# An antibody Fv against a PadR regulator, one side chain at a time

Our starting design is an antibody Fv that rests against a helix of its target, mostly through the second heavy-chain loop, CDR-H2. The target is a transcription regulator PadR N-terminal domain-containing protein from Pseudonocardiaceae.

Here is the target sequence: MVARREPKMTLPTQLVLGVLLAEPDKEHYGLEVCQAAGLPSGTVHPILARLESCGWVTSQWEEVDPREQGRPRRRYYRMTPDGVAAAQAAVARAHGSITRLGLLRAHPAGGT

And here is the starting Fv: VH: EVQLVQSGAEVKKPGESLKISCKGSGYDFILYAIGWVRQMPGKGLEWMGYILPLVNIIRYSEKFKVQVTISADKSISTAYLQWSSLKASDTAMYYCARHAGIIPVRSPMDVWGQGTLVTVSS VL: DIVMTQTPLSLSVTPGQPASISCRSSQSLLDSLGNTYLHWYLQKPGQSPQLLIYEVSNRASGVPDRFSGSGSGTDFTLKISRVEAEDVGVYYCMQSLKTPATFGQGTKVEIK

Backbone model:
């Protein structure tokens, strides 16, 4: 399988991945991810879309009648097995990896 | 320097409650998971669970899930381990430790607190 | 849960001689990207555990090069090429591939 280009490991992306990786076998609604990551939906949903486009996440609509539930159908997300491994590797690279323990501190981004 | 400093030793009776603390400094506390590890007298290490403060994620080893509560206060960079009703079998050394990355799955614990000895006896 | 089994549980070593500790996991610690999540810790008498080796073979900062790790899949080895008095303590292997993280039983190393 040819992997798509990895998403950029911004802090919001890492926080979304943190929520998903905490229970990688579970389905997560978008609102749940927003609340747990402490991020607005306008930030989280583009990240989830990028994660899906690179094959790290899959999504599907819930199979309920909106009229019975009194609300619109919700979309939920799950990490793929390859996504779990790839996301861990990508975050590790962004932080200098766990292979370089000693916590190489990121330099401040400002004023360089 | 990255440090985790734990609260002092405790001597308690069965049935009492207890909350012990782990204060992090020298790094951005909320970005890294804090794990808790139990060491019963003369025994090995047991991973209990972790909290990742920024994303409000708490996960437990199944063995400890109903026995303890893990929490944090982000405003003072402090994680907690808490019992509502101690048993004599809770007598142990308890360590907090930071997981090396902000995603605790697959990361080792690279910085450890000094440990809090909890003794529970009638 | 992944079970980690160490052998031997106790080791008495003449100063300057080599030591070798084995760790076996109940399932592979290798992910689909080729990374292996096996780590070694040393707990010196009266001290907290300290990270010694991460991801099989990488020494943590400040760890002397007489310590080396090797192995793959389910079988791993920590070697100390020349044991020194400061190396006394209990050595633990740990897996971080799956939650809950799990430790081996420990190997007590003493100088005779």

I mark heavy-chain residues H: and light-chain residues L:, numbering sequentially along each chain. Residues without a prefix belong to the target. All structures and binding effects here are computed, and it would take experiments to confirm them.

In CDR-H2, H:Leu54, H:Val55 and H:Ile57 together cover the target's Leu15 and Val19, while H:Arg59 forms a salt bridge with Glu23. From CDR-H3, H:Ile103 leans on Leu21. In the light-chain framework, L:Tyr54 lies against Leu101 and hydrogen-bonds to its backbone.

We compare each variant with the best design so far, which I call the baseline. A mutation stays only if its variant ranks better.

## CDR-H2 and the light-chain edge

We begin with H:Val55 to Leu, and the variant ranks worse. Valine sits against the target's Leu15 and Val19. Leucine is also hydrophobic, but it is longer and branches farther from the backbone, so it may fit this surface less well. That is only a guess, because the variant cannot be placed reliably on the target.

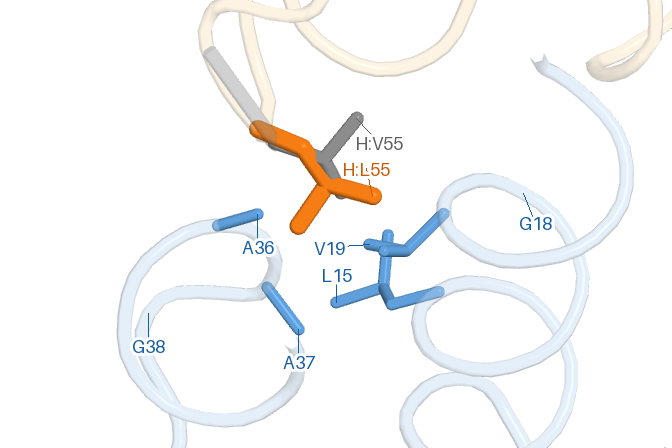
H:Val55 to Leu, with the variant laid onto the baseline pose, shows the old side chain in gray, the new one in orange, and target residues including Leu15, Gly18 and Val19 in blue. In every panel, a dashed line is a polar contact in that particular model; some don't hold up in repeat predictions, and the text doesn't count them.

Over in CDR-L1, we take L:Asn35 to Ile, and predicted affinity is about the same. The asparagine has no consistent partner, and isoleucine only grazes the target's Arg105. The Fv shifts, bringing H:Asp28 against His95, but with no clear net benefit. The starting design remains our baseline.

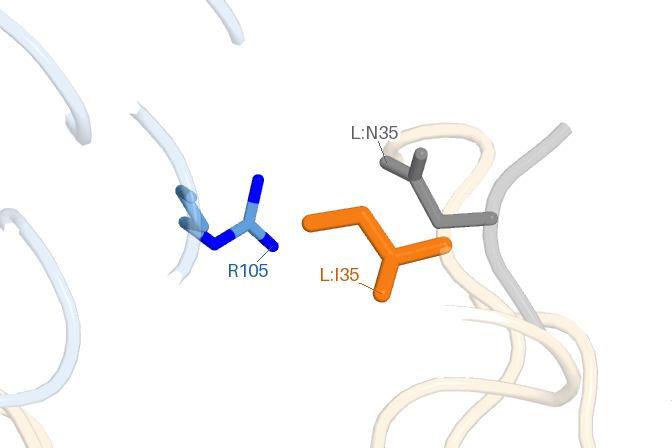
L:Asn35 to Ile is shown beside target Arg105, with the old binder laid onto the new pose.

## CDR-H3, Gln88 and the acidic loop

Now consider H:Pro104 to Asn, in CDR-H3. Predicted affinity rises. Proline makes no lasting contact with the target, whereas asparagine rests against Gln88 and hydrogen-bonds to it. As the pose adjusts, H:Leu52 meets Ala22, H:Ile57 meets Glu23, and H:Ile102 meets His95.

Two amide side chains make natural partners, since each can donate and accept hydrogen bonds. Removing the proline ring may also let the loop settle differently. We carry H:Asn104 forward.

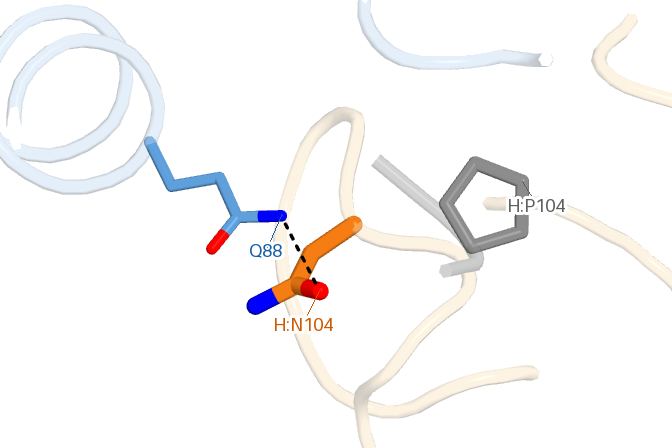
H:Pro104 to Asn is shown beside target Gln88, with the old binder laid onto the new pose.

At the same position, H:Asn104 to Ser ranks worse. The shorter serine hardly reaches Gln88 and loses the hydrogen bond. The pose shifts, and the three neighbouring contacts we just gained disappear. This suggests that a polar replacement for proline is not enough, and that asparagine's reach matters. We keep the asparagine.

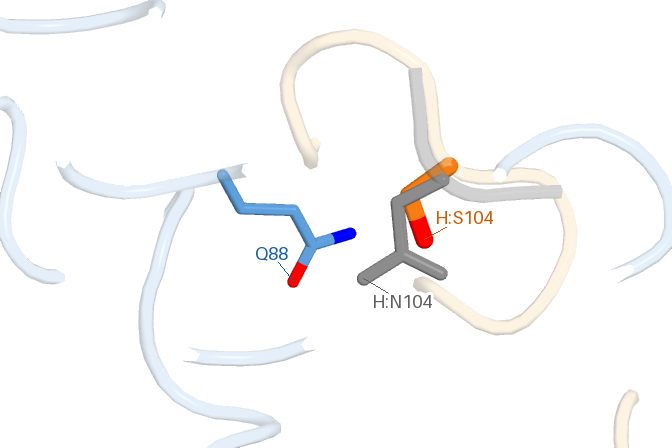
H:Asn104 to Ser appears with target Gln88, the old binder superimposed on the new pose.

Two residues along, we change H:Arg106 to Trp, and the modelled interface deteriorates. Arginine lies against Pro24 and forms a salt bridge with Asp25, in an acidic loop of the target. Tryptophan spreads over Glu23, Pro24 and Asp25, with the Fv in a different pose. It touches more residues, but a neutral ring cannot pair with a negative charge, and that is a likely cost.

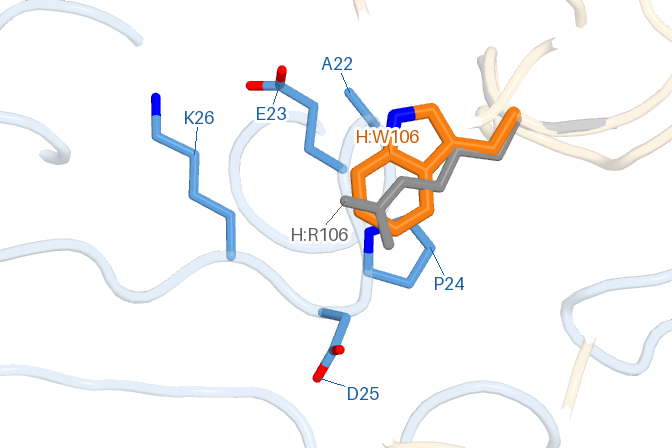
H:Arg106 to Trp is shown with target residues Ala22 through Lys26, the old binder laid onto the new pose.

What about a smaller, polar side chain, H:Arg106 to Asn? Predicted affinity is lower. Asparagine still touches Pro24, but the salt bridge is gone. In the shifted pose, H:Ile102 gains packing and a backbone hydrogen bond with Gln88, while H:Tyr50 loses its hydrogen bond to the Ala22 backbone and H:Ile57 leaves Ala22 and Glu23. L:Asp31 also ends up near Asp25, putting two negative charges together.

So two very different neutral residues both fall short, which points to the value of arginine's charge. H:Arg106 stays.

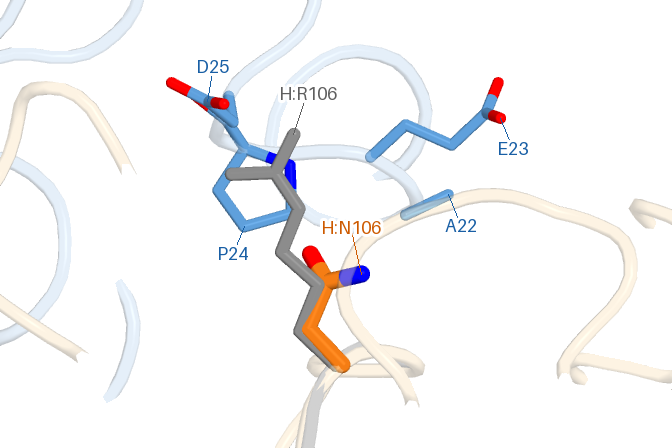
H:Arg106 to Asn is shown with target Ala22, Glu23, Pro24 and Asp25, the old binder laid onto the new pose.

Across in CDR-L1, we take L:Asp31 to Ser. The modelled interface improves. Aspartate has no stable contact in the baseline, and serine only brushes Asp25, so direct contact explains little. A plausible reading is that removing a negative charge eases the approach to an acidic loop.

The pose also moves. The H:Ile102 backbone hydrogen-bonds to Gln88, and H:Ile103 reaches Ala22. Against that, H:Arg59 comes near the similarly charged Lys26, H:Tyr50 loses its bond to Ala22, and H:Ile57 leaves Ala22 and Glu23. Several of these changes also occur in the previous variant, so they cannot by themselves explain the gain. L:Ser31 joins H:Asn104 in the baseline.

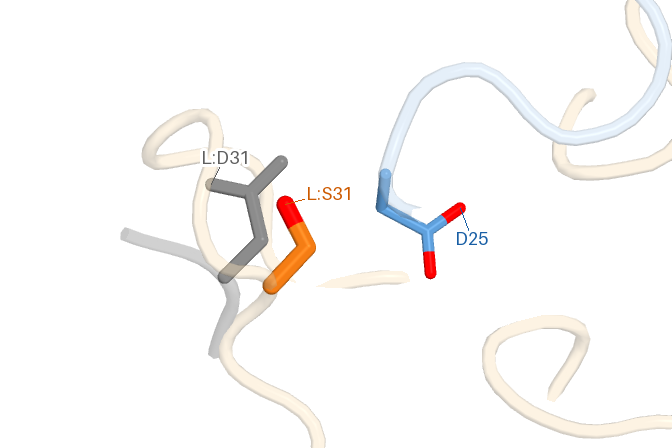
L:Asp31 to Ser appears beside target Asp25, with the old binder superimposed on the new pose.

## The helical face around Gly18

Back in CDR-H3, we change H:Ile103 to Arg, and predicted affinity falls sharply. Isoleucine sits on Gly18, Leu21 and Ala22, a nonpolar stretch of the target helix. The arginine variant has no dependable pose, so we cannot read its contacts. Presumably a long, charged side chain is poorly accommodated on a patch that offers it no countercharge. The baseline stands.

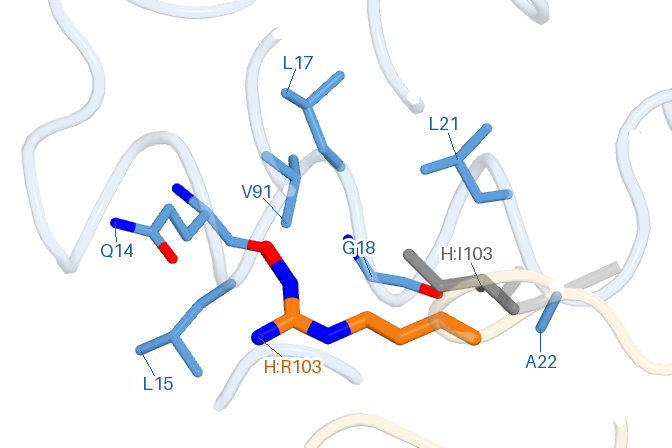
H:Ile103 to Arg is shown among target residues including Leu17, Gly18, Leu21, Ala22 and Val91.

We now meet H:Val55 to Leu again, this time in the current baseline. It ranks far worse. Valine touches Leu15, Gly18 and Val19, while leucine keeps only the first two. Elsewhere, H:Ile57 loses Ala36, H:Ile103 exchanges Ala22 for Val91, and L:Ser31 settles against Asp25.

Notice that the larger side chain has fewer partners. Glycine lets a neighbour come very close to the helix, and leucine may be too long for that close fit. In both backgrounds the prediction prefers valine, which we retain.

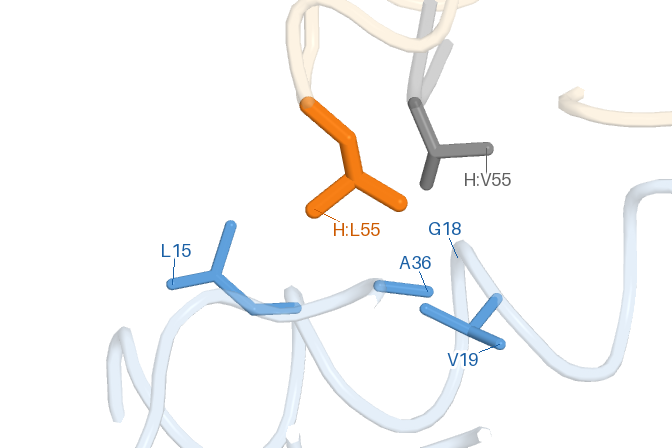
H:Val55 to Leu is shown with target Leu15, Gly18, Val19 and Ala36.

Next comes H:Ile103 to Phe, and predicted affinity is higher. The ring keeps Gly18 and Leu21, gives up Ala22, and adds Leu17 and Val91, so it spans two helices of the target. With a shift in pose, H:Leu31 gains Val91 and H:Ile102 gains Ala92, although H:Ile57 loses Ala36.

A flat hydrophobic ring seems well suited to the space above a glycine flanked by aliphatic side chains. That reading also fits the result with arginine. We add H:Phe103 to the baseline.

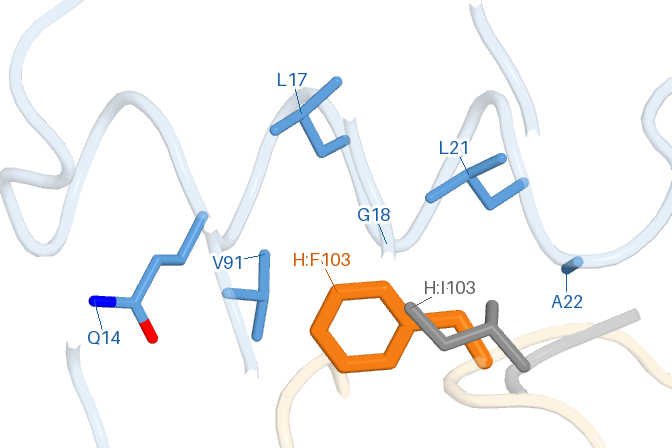
H:Ile103 to Phe is shown with target Gln14, Leu17, Gly18, Leu21, Ala22 and Val91.

## Around Val91 and Pro24

In CDR-H1, with H:Leu31 to Lys, the modelled interface deteriorates. Leucine lies against Val91 and His95. Lysine keeps Val91 and hydrogen-bonds to Gln14, but leaves His95. The shifted pose adds a hydrogen bond from H:Tyr50 to Glu23 and another between the backbones of H:Asn56 and Ala36. H:Val55 picks up Val19, and H:Ile102 stops packing against Gln88.

New hydrogen bonds, then, do not guarantee a gain. They may fail to repay the lost packing and the cost of drawing lysine's charge partly out of water. We stay with leucine.

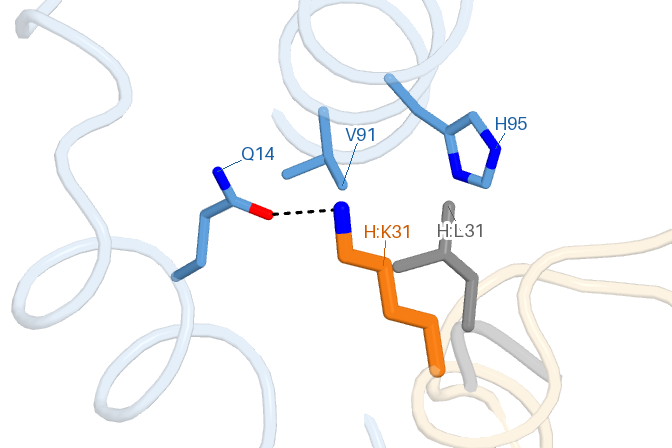
H:Leu31 to Lys appears with target Gln14, Val91 and His95.

In CDR-L1, L:Tyr37 to Trp ranks about the same. Tyrosine makes only glancing contact with Pro24, and tryptophan, in a shifted pose, has no regular partner. There seems to be little at stake for either ring, and the baseline keeps tyrosine.

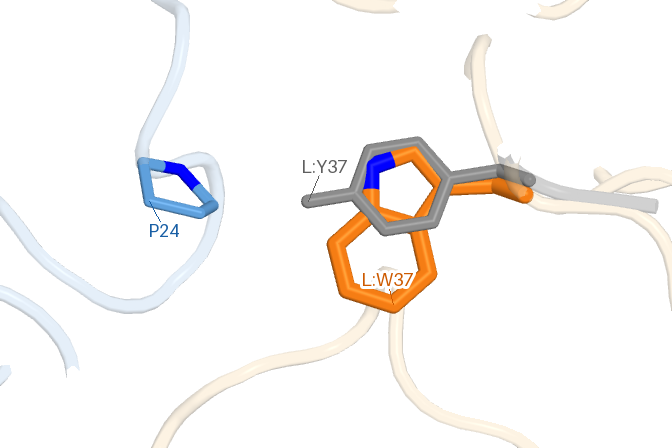
L:Tyr37 to Trp is shown with target Pro24.

Now we add a single hydroxyl, taking H:Phe103 to Tyr. Predicted affinity falls. Both rings touch Leu17, Gly18, Leu21 and Val91, so the contacts do not account for the difference. My inference is that the hydroxyl gives up water in these nonpolar surroundings and gets no hydrogen bond in return. Phenylalanine stays.

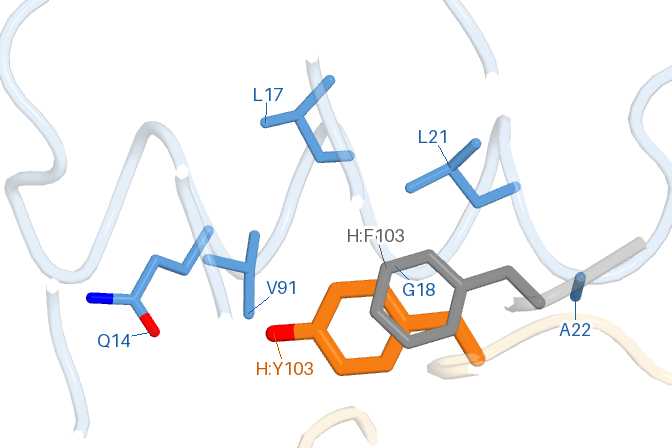
H:Phe103 to Tyr is shown among target residues including Leu17, Gly18, Leu21 and Val91.

Returning to CDR-L1, we change L:Leu33 to Tyr, and the variant ranks worse. Leucine rests on Pro24, Asp25 and Pro81. Tyrosine hydrogen-bonds to the backbones of Pro24 and Met79, and lies against Pro24, Thr80, Pro81 and Val84.

Locally that looks attractive. But its contact with Asp25 goes, the Fv shifts, and H:Arg106 loses a salt bridge that it makes with Glu23 in this baseline. Making room for the ring may cost more at the acidic loop than the new contacts return. We keep leucine.

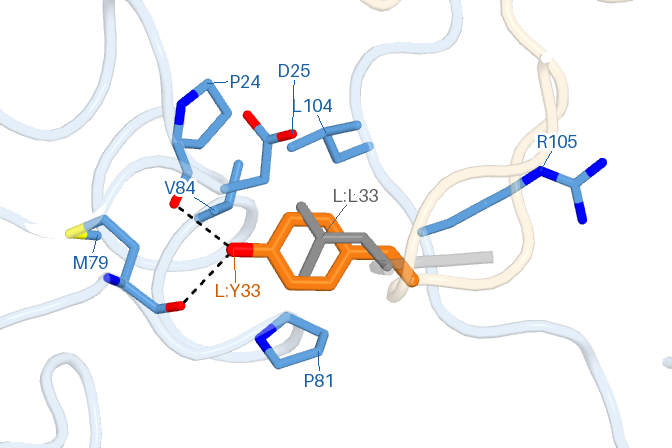
L:Leu33 to Tyr is shown with target residues including Pro24, Asp25, Met79, Pro81 and Val84, the old binder laid onto the new pose.

## The interface as a whole

The best design of the series carries three mutations: H:Pro104 to Asn, L:Asp31 to Ser and H:Ile103 to Phe. It ranks far better than the start, and its interface is predicted with confidence.

Here is its sequence: VH: EVQLVQSGAEVKKPGESLKISCKGSGYDFILYAIGWVRQMPGKGLEWMGYILPLVNIIRYSEKFKVQVTISADKSISTAYLQWSSLKASDTAMYYCARHAGIFNVRSPMDVWGQGTLVTVSS VL: DIVMTQTPLSLSVTPGQPASISCRSSQSLLSSLGNTYLHWYLQKPGQSPQLLIYEVSNRASGVPDRFSGSGSGTDFTLKISRVEAEDVGVYYCMQSLKTPATFGQGTKVEIK

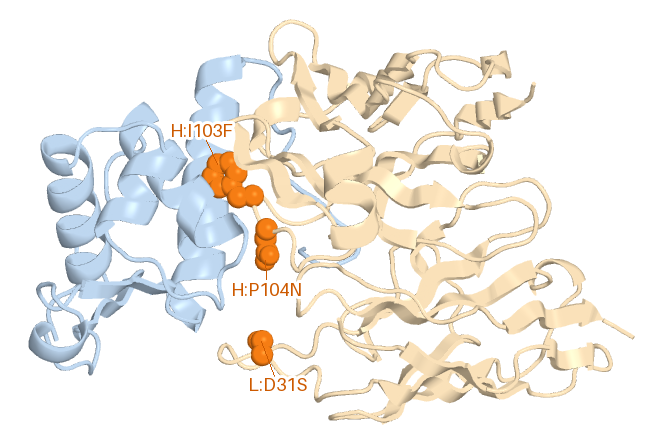
The whole final complex is shown with the target in pale blue, the binder in pale orange, and the side chains that differ from the start as orange spheres.

So what does this target want from a binder? On its helices, the predictions favor hydrophobic side chains of a particular shape. Compact H:Val55 covers Leu15 and Gly18, flanked by H:Leu54 and H:Ile57. The plain aromatic ring of H:Phe103 spans Leu17, Gly18, Leu21 and Val91, while H:Leu31 and H:Ile102 extend the packing around Val91.

At the acidic loop, they favor a positive charge at H:Arg106, paired with Glu23 and Asp25, together with a small neutral L:Ser31 and an aliphatic L:Leu33. H:Asn104 is preferred to proline or serine, although in the final model it rests on Pro24, and the hydrogen bond to Gln88 comes from the H:Ile102 backbone.

The predictions argue against lengthening H:Val55 to leucine, placing a charge or hydroxyl at H:103, or putting lysine at H:31. Near the acidic loop, they favor leaving the negative charge off L:31 and avoiding mutations that cost H:Arg106 a salt bridge, even when the new side chain touches more of the target.